# Tuning a minibinder against a Porphyromonas DUF4252 protein

The target is a DUF4252 domain-containing protein from Porphyromonas.

Target sequence: MSEYINQNKTVSAINTMKQYKLYLFTLLLCLTALASAYGQSSAQPHVQGVFDHYGRAKDVTMVVMNREMLVEYDIHLYKSLTMRDPGKRLQKIQAAVSADRKSAKSIKEVIDSGILTSGYYELPPANGLNRYVLYRYNPKRGITLIYIEGKIGSEDLVSLLMQNKN

Starting binder: MNFGYGALGAKDVAKELFLMMLAIANGGGLSDDEEDKAYKKLKKFLKKMAKEYKKAAKEFDDSDDDEDKAIKKAAKAPAKFSKKLRKKV

The two are predicted to dock like this:
């Protein structure tokens, strides 16, 4: 009884260790190996150029999440970029956001002292997918730019944004 | 045995990071204090991720298995990535 239980526990532990190894390996592949292909949008919003030009800069961090990572939310592609000190690049990034704004179906913006500091843009669907751009500029913290495409509807995305408010 | 690591699966990591990045992007709808808290929460999460990947890499330090050596090498990249993102936010 005791030895049988210990042997079963040992076999289960070994299988669990192999599952963690494969899981960690898969996680690492998802986080790092996708960088060479870069998740391209199914249609090219103007902010795609921001990710393409600045996403590999030393002072910029880009995150790409594919469909399998965010299946719970019906998101097929998530790209984000953080840039603490944009410098002269601020104008180019805001120009790309402004260009996508021109075609947006729904717009929510905050402008502070003539400067766009927050933007939410629902772009026209492309290839059967909804598309969204989120932009934040905080002078103390820099730029955050997010592009989302997927089957997620605007009501669900807005609900997720509102979960972080009290 | 396998439990601190299993709590943060690939989908769980992606979900938490996604929600925290949404909170940052929605910062124009937050007070300065709320936005500071959102950044602190993200930084704390990224510090936890970096620590967990470093710990995972150390568990394979003494292995002669080629698969374990590959996992060790690959675990260092996301630890470095989490540290870089924490500095940028």
């Amino acid at each position: 009884m005791s030895e049988y239980i210990n042997q079963n526990k040992t076999v289960s532990a070994i299988n669990t260790m192999k599952q963690y190894k494969l899981y960690l390996f898969t996680l690492l592949l998802c986080l790092t190996a996708l960088a060479s292909a870069y998740g391209q949008s199914s249609a090219q919003p103007h902010v795609q150029g921001v990710f393409d030009h600045y996403g590999r800069a030393k002072d910029v961090t880009m995150v790409v999440m594919n469909r399998e990572m965010l299946v719970e939310y019906d998101i097929h592609l998530y790209k984000s970029l953080t840039m603490r000190d944009p410098g002269k690049r601020l104008q180019k990034i805001q120009a790309a956001v402004s260009a996508d704004r021109k075609s947006a179906k729904s717009i929510k913006e905050v402008i502070d002292s003539g400067i766009l500091t927050s933007g939410y843009y629902e772009l026209p669907p492309a290839n059967g997918l909804n598309r969204y751009v989120l932009y934040r500029y905080n002078p103390k913290r820099g730029i955050t730019l997010i592009y989302i495409e997927g089957k997620i509807g605007s009501e669900d995305l807005v609900s997720l944004l509102m979960q972080n408010k009290n | 045995m396998n439990f601190g690591y299993g709590a943060l699966g690939a989908k769980d990591v992606a979900k938490e990071l996604f929600l925290m990045m949404l909170a940052i992007a929605n910062g124009g709808g937050l007070s300065d204090d709320e936005e500071d808290k959102a950044y602190k929460k993200l930084k704390k999460f990224l510090k936890k991720m970096a620590k967990e990947y470093k710990k995972a890499a150390k568990e394979f330090d003494d292995s002669d298995d080629d698969e374990d050596k590959a996992i060790k090498k690959a675990a260092k990249a996301p630890a470095k990535f989490s540290k870089k993102l924490r500095k940028k936010v």

However plausible they look, the structures and binding effects described here are all computed, not measured.

## 1. What does Leu22→Tyr do to the binder?

Prediction: Affinity is expected to be far lower than for the starting design, which remains the template for further mutations. Leu22, in the binder's first helix, nestles against the target's Leu157, Leu160 and Leu161. With tyrosine, the binder cannot be placed reliably. A bulky ring with a polar tip probably fits this leucine patch poorly.

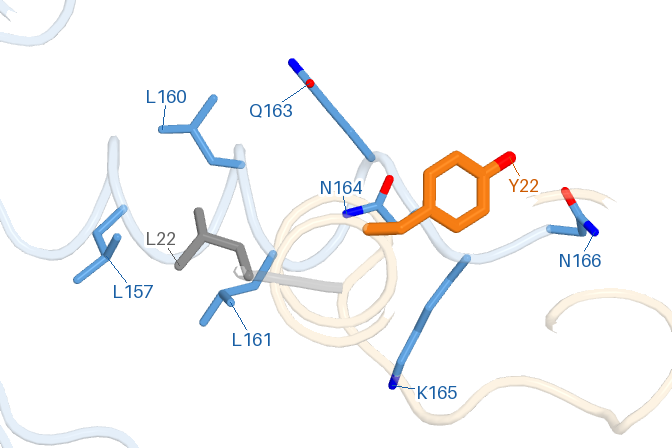
Leu22→Tyr overlaid on the template's pose, with the old side chain gray, the new one orange, and target residues including Leu157, Leu160 and Leu161 blue. These views use one predicted model apiece and draw its polar contacts as dashes; the text follows the consensus of the predictions, so the two can differ.

## 2. How does Gly9→Asn + Leu17→Ile fare?

Prediction: This candidate is far inferior by the score. Binder loop position 9 loses a faint contact with target Tyr23. In the first helix, Leu17 rests on target Met65, whereas isoleucine only grazes Met65 and Val63. Binder Phe18, Ala25 and Leu85 also lose packing. With both mutations made together, neither can be blamed alone.

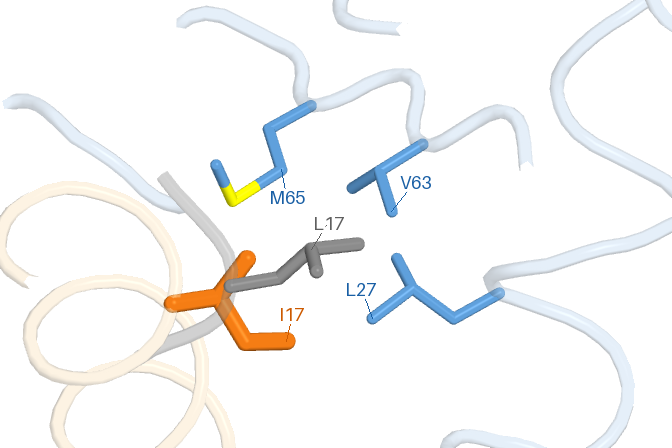
Leu17→Ile beside target Leu27, Val63 and Met65.

## 3. What follows from Ala75→Val + Leu85→Ser?

Prediction: The modelled interface deteriorates. In the binder's third helix, Val75 adds only a glancing contact with target Phe25, while Ser85 gives up leucine's packing against target Thr61 and Thr82. The pose also shifts. Losing the leucine is a plausible cause, though the pair does not isolate it.

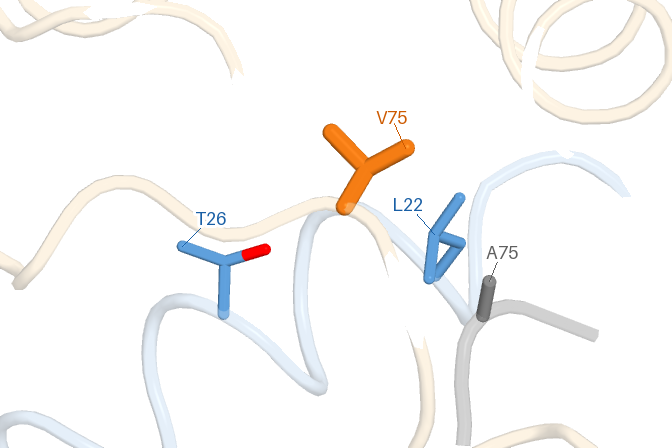
Ala75→Val near target Leu22 and Thr26, with the old binder overlaid on the new pose.

## 4. What is the effect of Ala14→Leu?

Prediction: This is expected to be a much weaker binder. Both side chains meet target Met69, but contacts disappear elsewhere, including binder Leu22 with target Leu157 and binder Tyr53 with target Leu27. The extra bulk may disturb how the first helix sits.

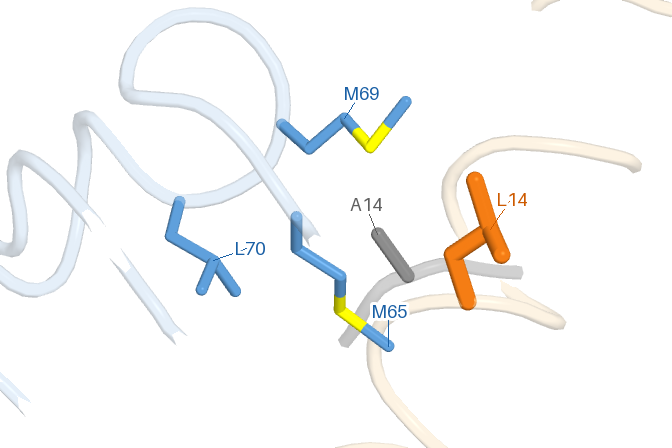
Ala14→Leu with target Met65, Met69 and Leu70.

## 5. How does Tyr53→Trp compare?

Prediction: The mutation is expected to reduce affinity. Tyr53, in the binder's second helix, leans on target Leu27, while tryptophan finds no lasting partner. Binder Phe18 and Leu85 also lose some packing. The larger ring may not fit where tyrosine does.

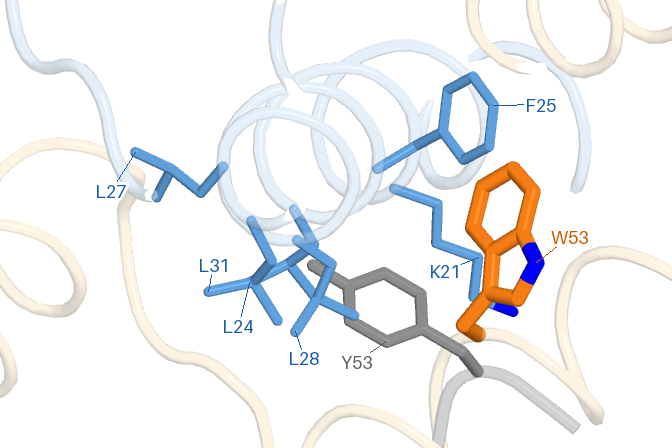
Tyr53→Trp near target Leu24, Leu27 and Leu28.

## 6. What happens with Gly27→Ala?

Prediction: Computed affinity is about the same, and the template keeps glycine. Either residue, late in the first helix, just brushes target Ser118 and Arg136, so the added methyl seems to gain nothing. Binder Tyr53, Ile71 and Lys87 lose contacts at no evident cost.

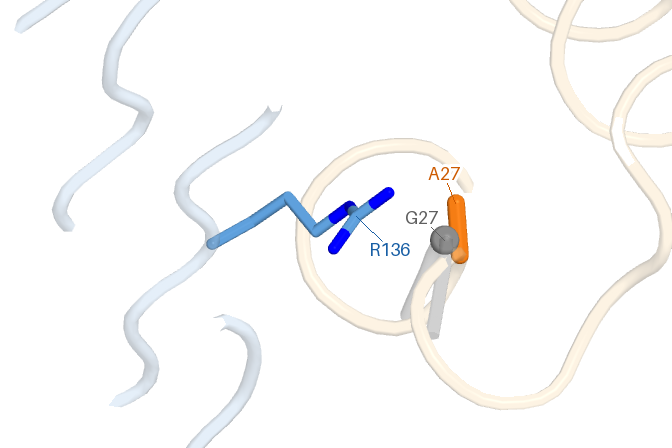
Gly27→Ala beside target Arg136.

## 7. Where does Phe18→Leu lead?

Prediction: The candidate is inferior by the score. Binder Phe18 sits among the target's Met65, Leu70, Tyr73, Ile75, Tyr78 and Leu160. Leucine no longer reaches Met65 or Leu160, and the pose shifts. This broad hydrophobic pocket apparently prefers the larger aromatic ring.

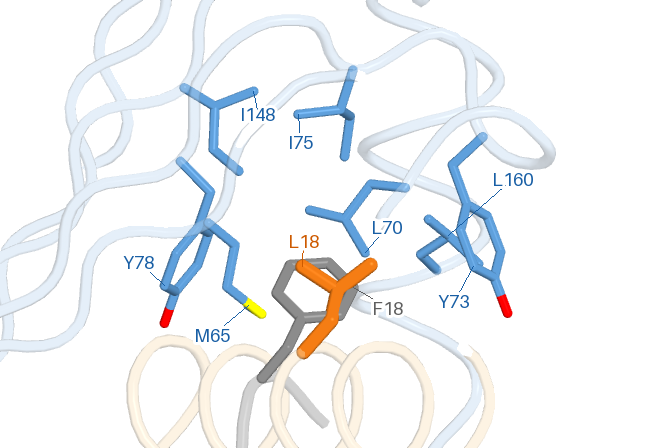
Phe18→Leu among target Met65, Leu70, Tyr73, Ile75, Tyr78 and Leu160.

## 8. What does Glu35→Pro change?

Prediction: A large drop in affinity is expected. Binder Glu35 forms a salt bridge with target Arg136 and a hydrogen bond with Asn138, while the proline candidate has no dependable pose. Proline can supply neither interaction and may also distort the second helix.

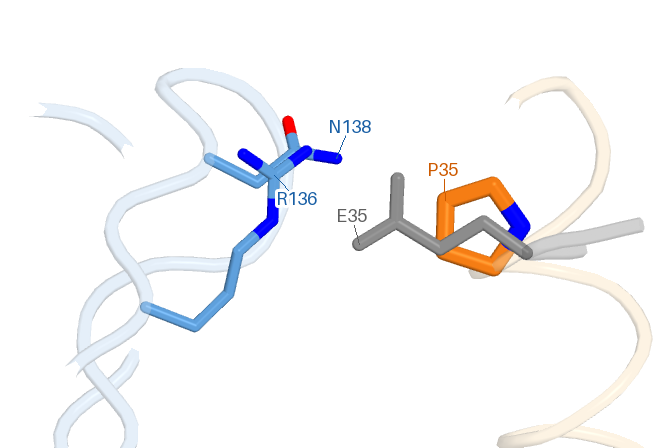
Glu35→Pro overlaid on the template's pose, with target Arg136 and Asn138.

## 9. How does Ala14→Gln + Phe18→Ser turn out?

Prediction: The modelled interface deteriorates sharply. In the template, Ala14 touches target Met69 and Phe18 fills the neighboring pocket. With both made polar, no convincing bound arrangement emerges. Emptying the pocket is a likely cause, but a larger residue at position 14 could contribute too.

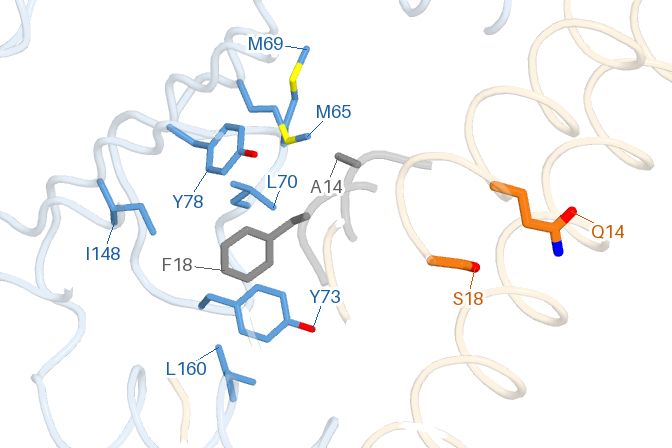
Ala14→Gln + Phe18→Ser overlaid on the template's pose, near target Met65, Met69, Tyr73 and Tyr78.

## 10. What comes of Pro78→Asn?

Prediction: Computed affinity is higher, and this candidate becomes the template. Binder Pro78 lies against target Leu28, whereas asparagine has no stable target contact, and binder Leu85 loses its packing with target Thr82. The contacts do not explain the gain. Replacing proline may steady the third helix by providing a backbone hydrogen-bond donor.

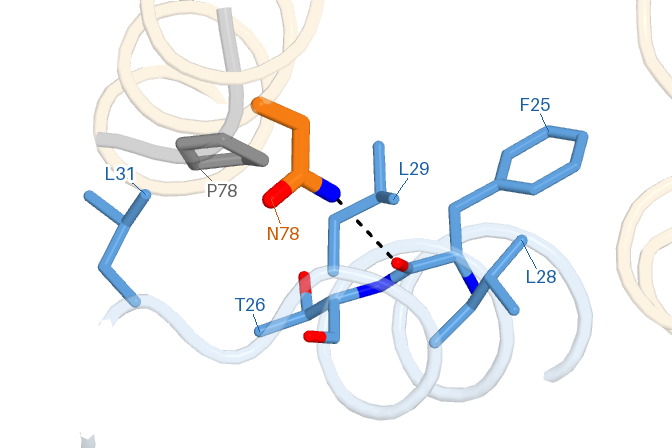
Pro78→Asn near target Phe25, Leu28 and Leu29.

## 11. How does Lys88→Asn perform?

Prediction: The mutation is expected to enhance affinity, and it joins Asn78 in the template. Lys88, in the binder's third helix, touches target Asp59 and hydrogen-bonds to the backbone of Lys58. Asparagine packs against target Asp59 and Val60 and hydrogen-bonds to Thr61, suggesting that a short amide suits this spot. Binder Asn78 also gains contact with target Leu27, and binder Lys84 bonds to the backbone of target Ala57.

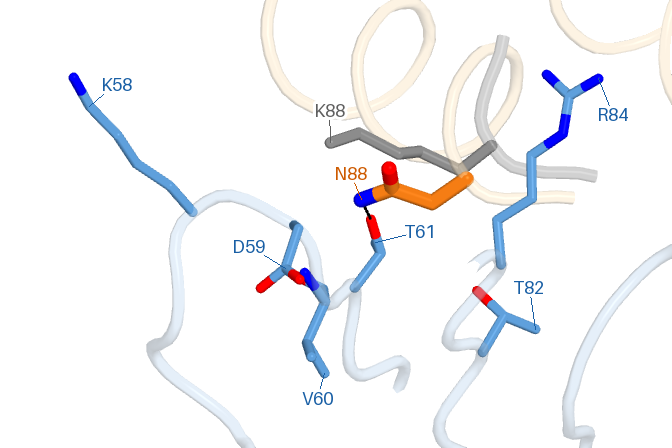
Lys88→Asn beside target Lys58, Asp59, Val60 and Thr61.

## 12. What about Leu17→Ile + Ser82→Leu?

Prediction: The pair is superior by the score, and both mutations are carried forward. Ile17 keeps leucine's contact with target Met65, which binder Ala14 now reaches too. Position 82 has no persistent target contact before or after, although leucine may stabilize the third helix. Ile17 also appears in the far inferior candidate 2, with a different partner and template, so its own contribution is unresolved.

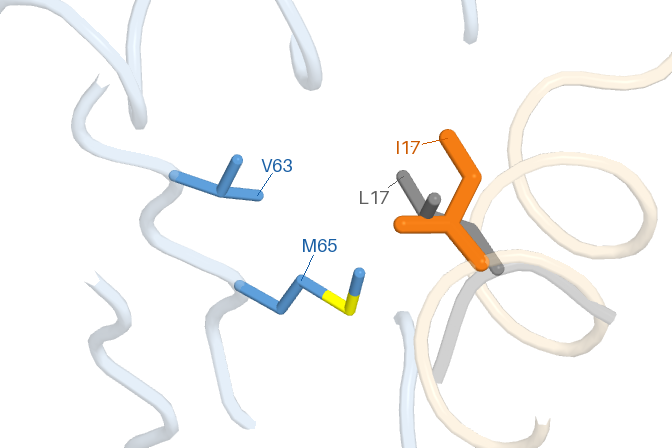
Leu17→Ile with target Val63 and Met65.

## 13. What results from Asp36→Asn?

Prediction: Modelled affinity is essentially unchanged, so the template retains Asp36. Its salt bridge from the second helix to target Arg141 becomes a hydrogen bond, and the pose shifts. A neutral polar partner seems to serve this arginine about as well as a charged one.

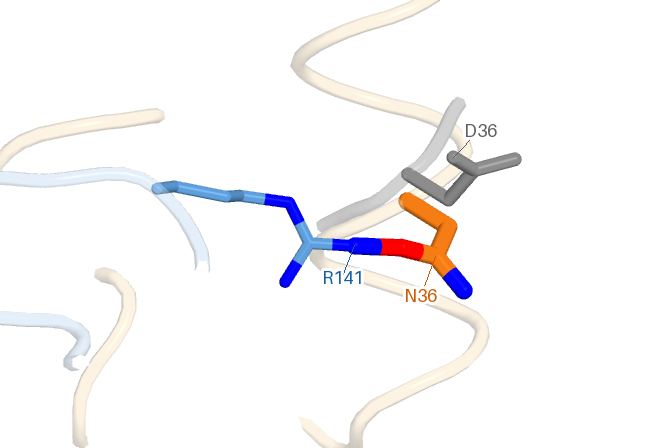
Asp36→Asn beside target Arg141.

## 14. How does Asn88→Leu play out?

Prediction: The candidate is expected to be a weaker binder, and Asn88 stays. Leucine still contacts target Asp59 and Val60 but cannot make the side-chain hydrogen bond to Thr61. Binder Lys84 also loses contacts with target Lys58 and Thr61, while binder Lys87 gains a backbone bond to target Arg84. The polar network around Thr61 probably matters more than added hydrophobicity.

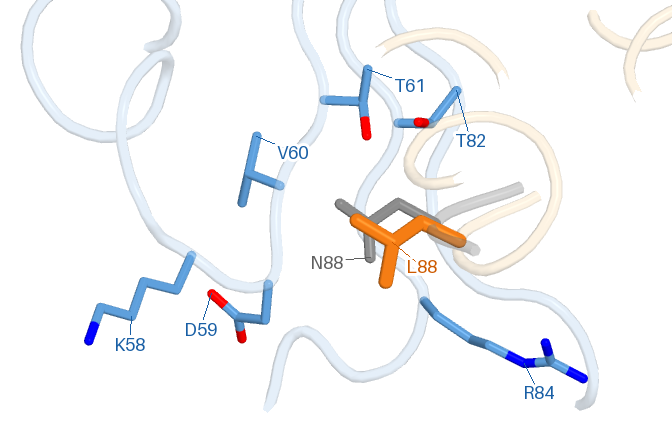
Asn88→Leu near target Asp59, Val60, Thr61 and Arg84.

## 15. What does Glu34→Gln do?

Prediction: The candidate is about level by the score, and the template keeps Glu34. This second-helix residue only skims target Lys165, and glutamine likewise skims Lys165 and Asn166. The charge appears to matter little at such a loose contact.

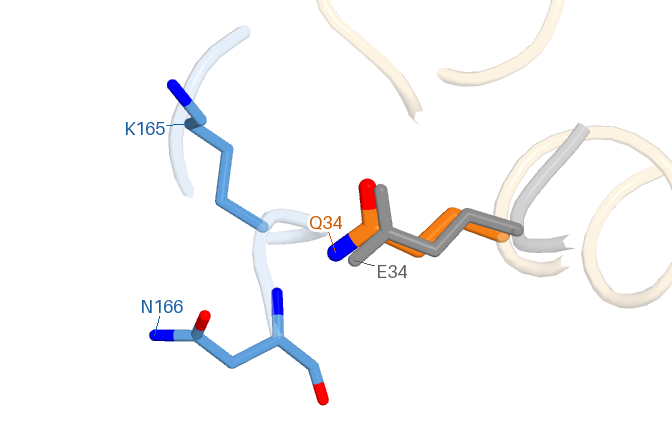
Glu34→Gln with target Lys165 and Asn166.

## What this target wants from a binder

The best design overall is candidate 12, carrying Leu17→Ile + Pro78→Asn + Ser82→Leu + Lys88→Asn. Its predicted affinity is far higher than the starting binder's, and its interface is modelled with confidence.

Final binder: MNFGYGALGAKDVAKEIFLMMLAIANGGGLSDDEEDKAYKKLKKFLKKMAKEYKKAAKEFDDSDDDEDKAIKKAAKANAKFLKKLRKNV

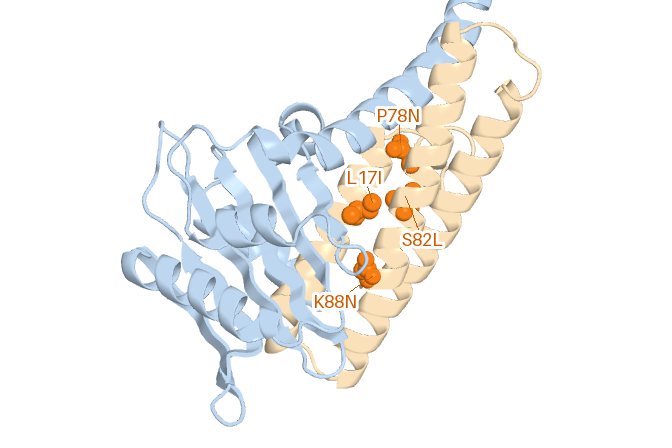
The final complex, with the target pale blue, the binder pale orange, and side chains that differ from the start as orange spheres.

The predictions favor a closely fitted hydrophobic face on the binder's first helix: a small Ala14 against target Met65 and Met69, an aromatic Phe18 in the pocket lined by target Tyr73 and Tyr78, and Leu22 against target Leu160 and Leu161.

On the second helix, they favor Glu35 facing target Arg136 and Asn138, with either aspartate or asparagine at 36 for target Arg141. On the third, Phe81 and Leu85 cover target Thr61 and Val63, and a hydrogen-bonding asparagine at 88 is preferred to lysine or leucine. Ile17 and Leu82 are supported only as a pair.

The predictions argue against proline at binder positions 35 and 78, extra bulk at 14, 22 or 53, and a smaller side chain at 18.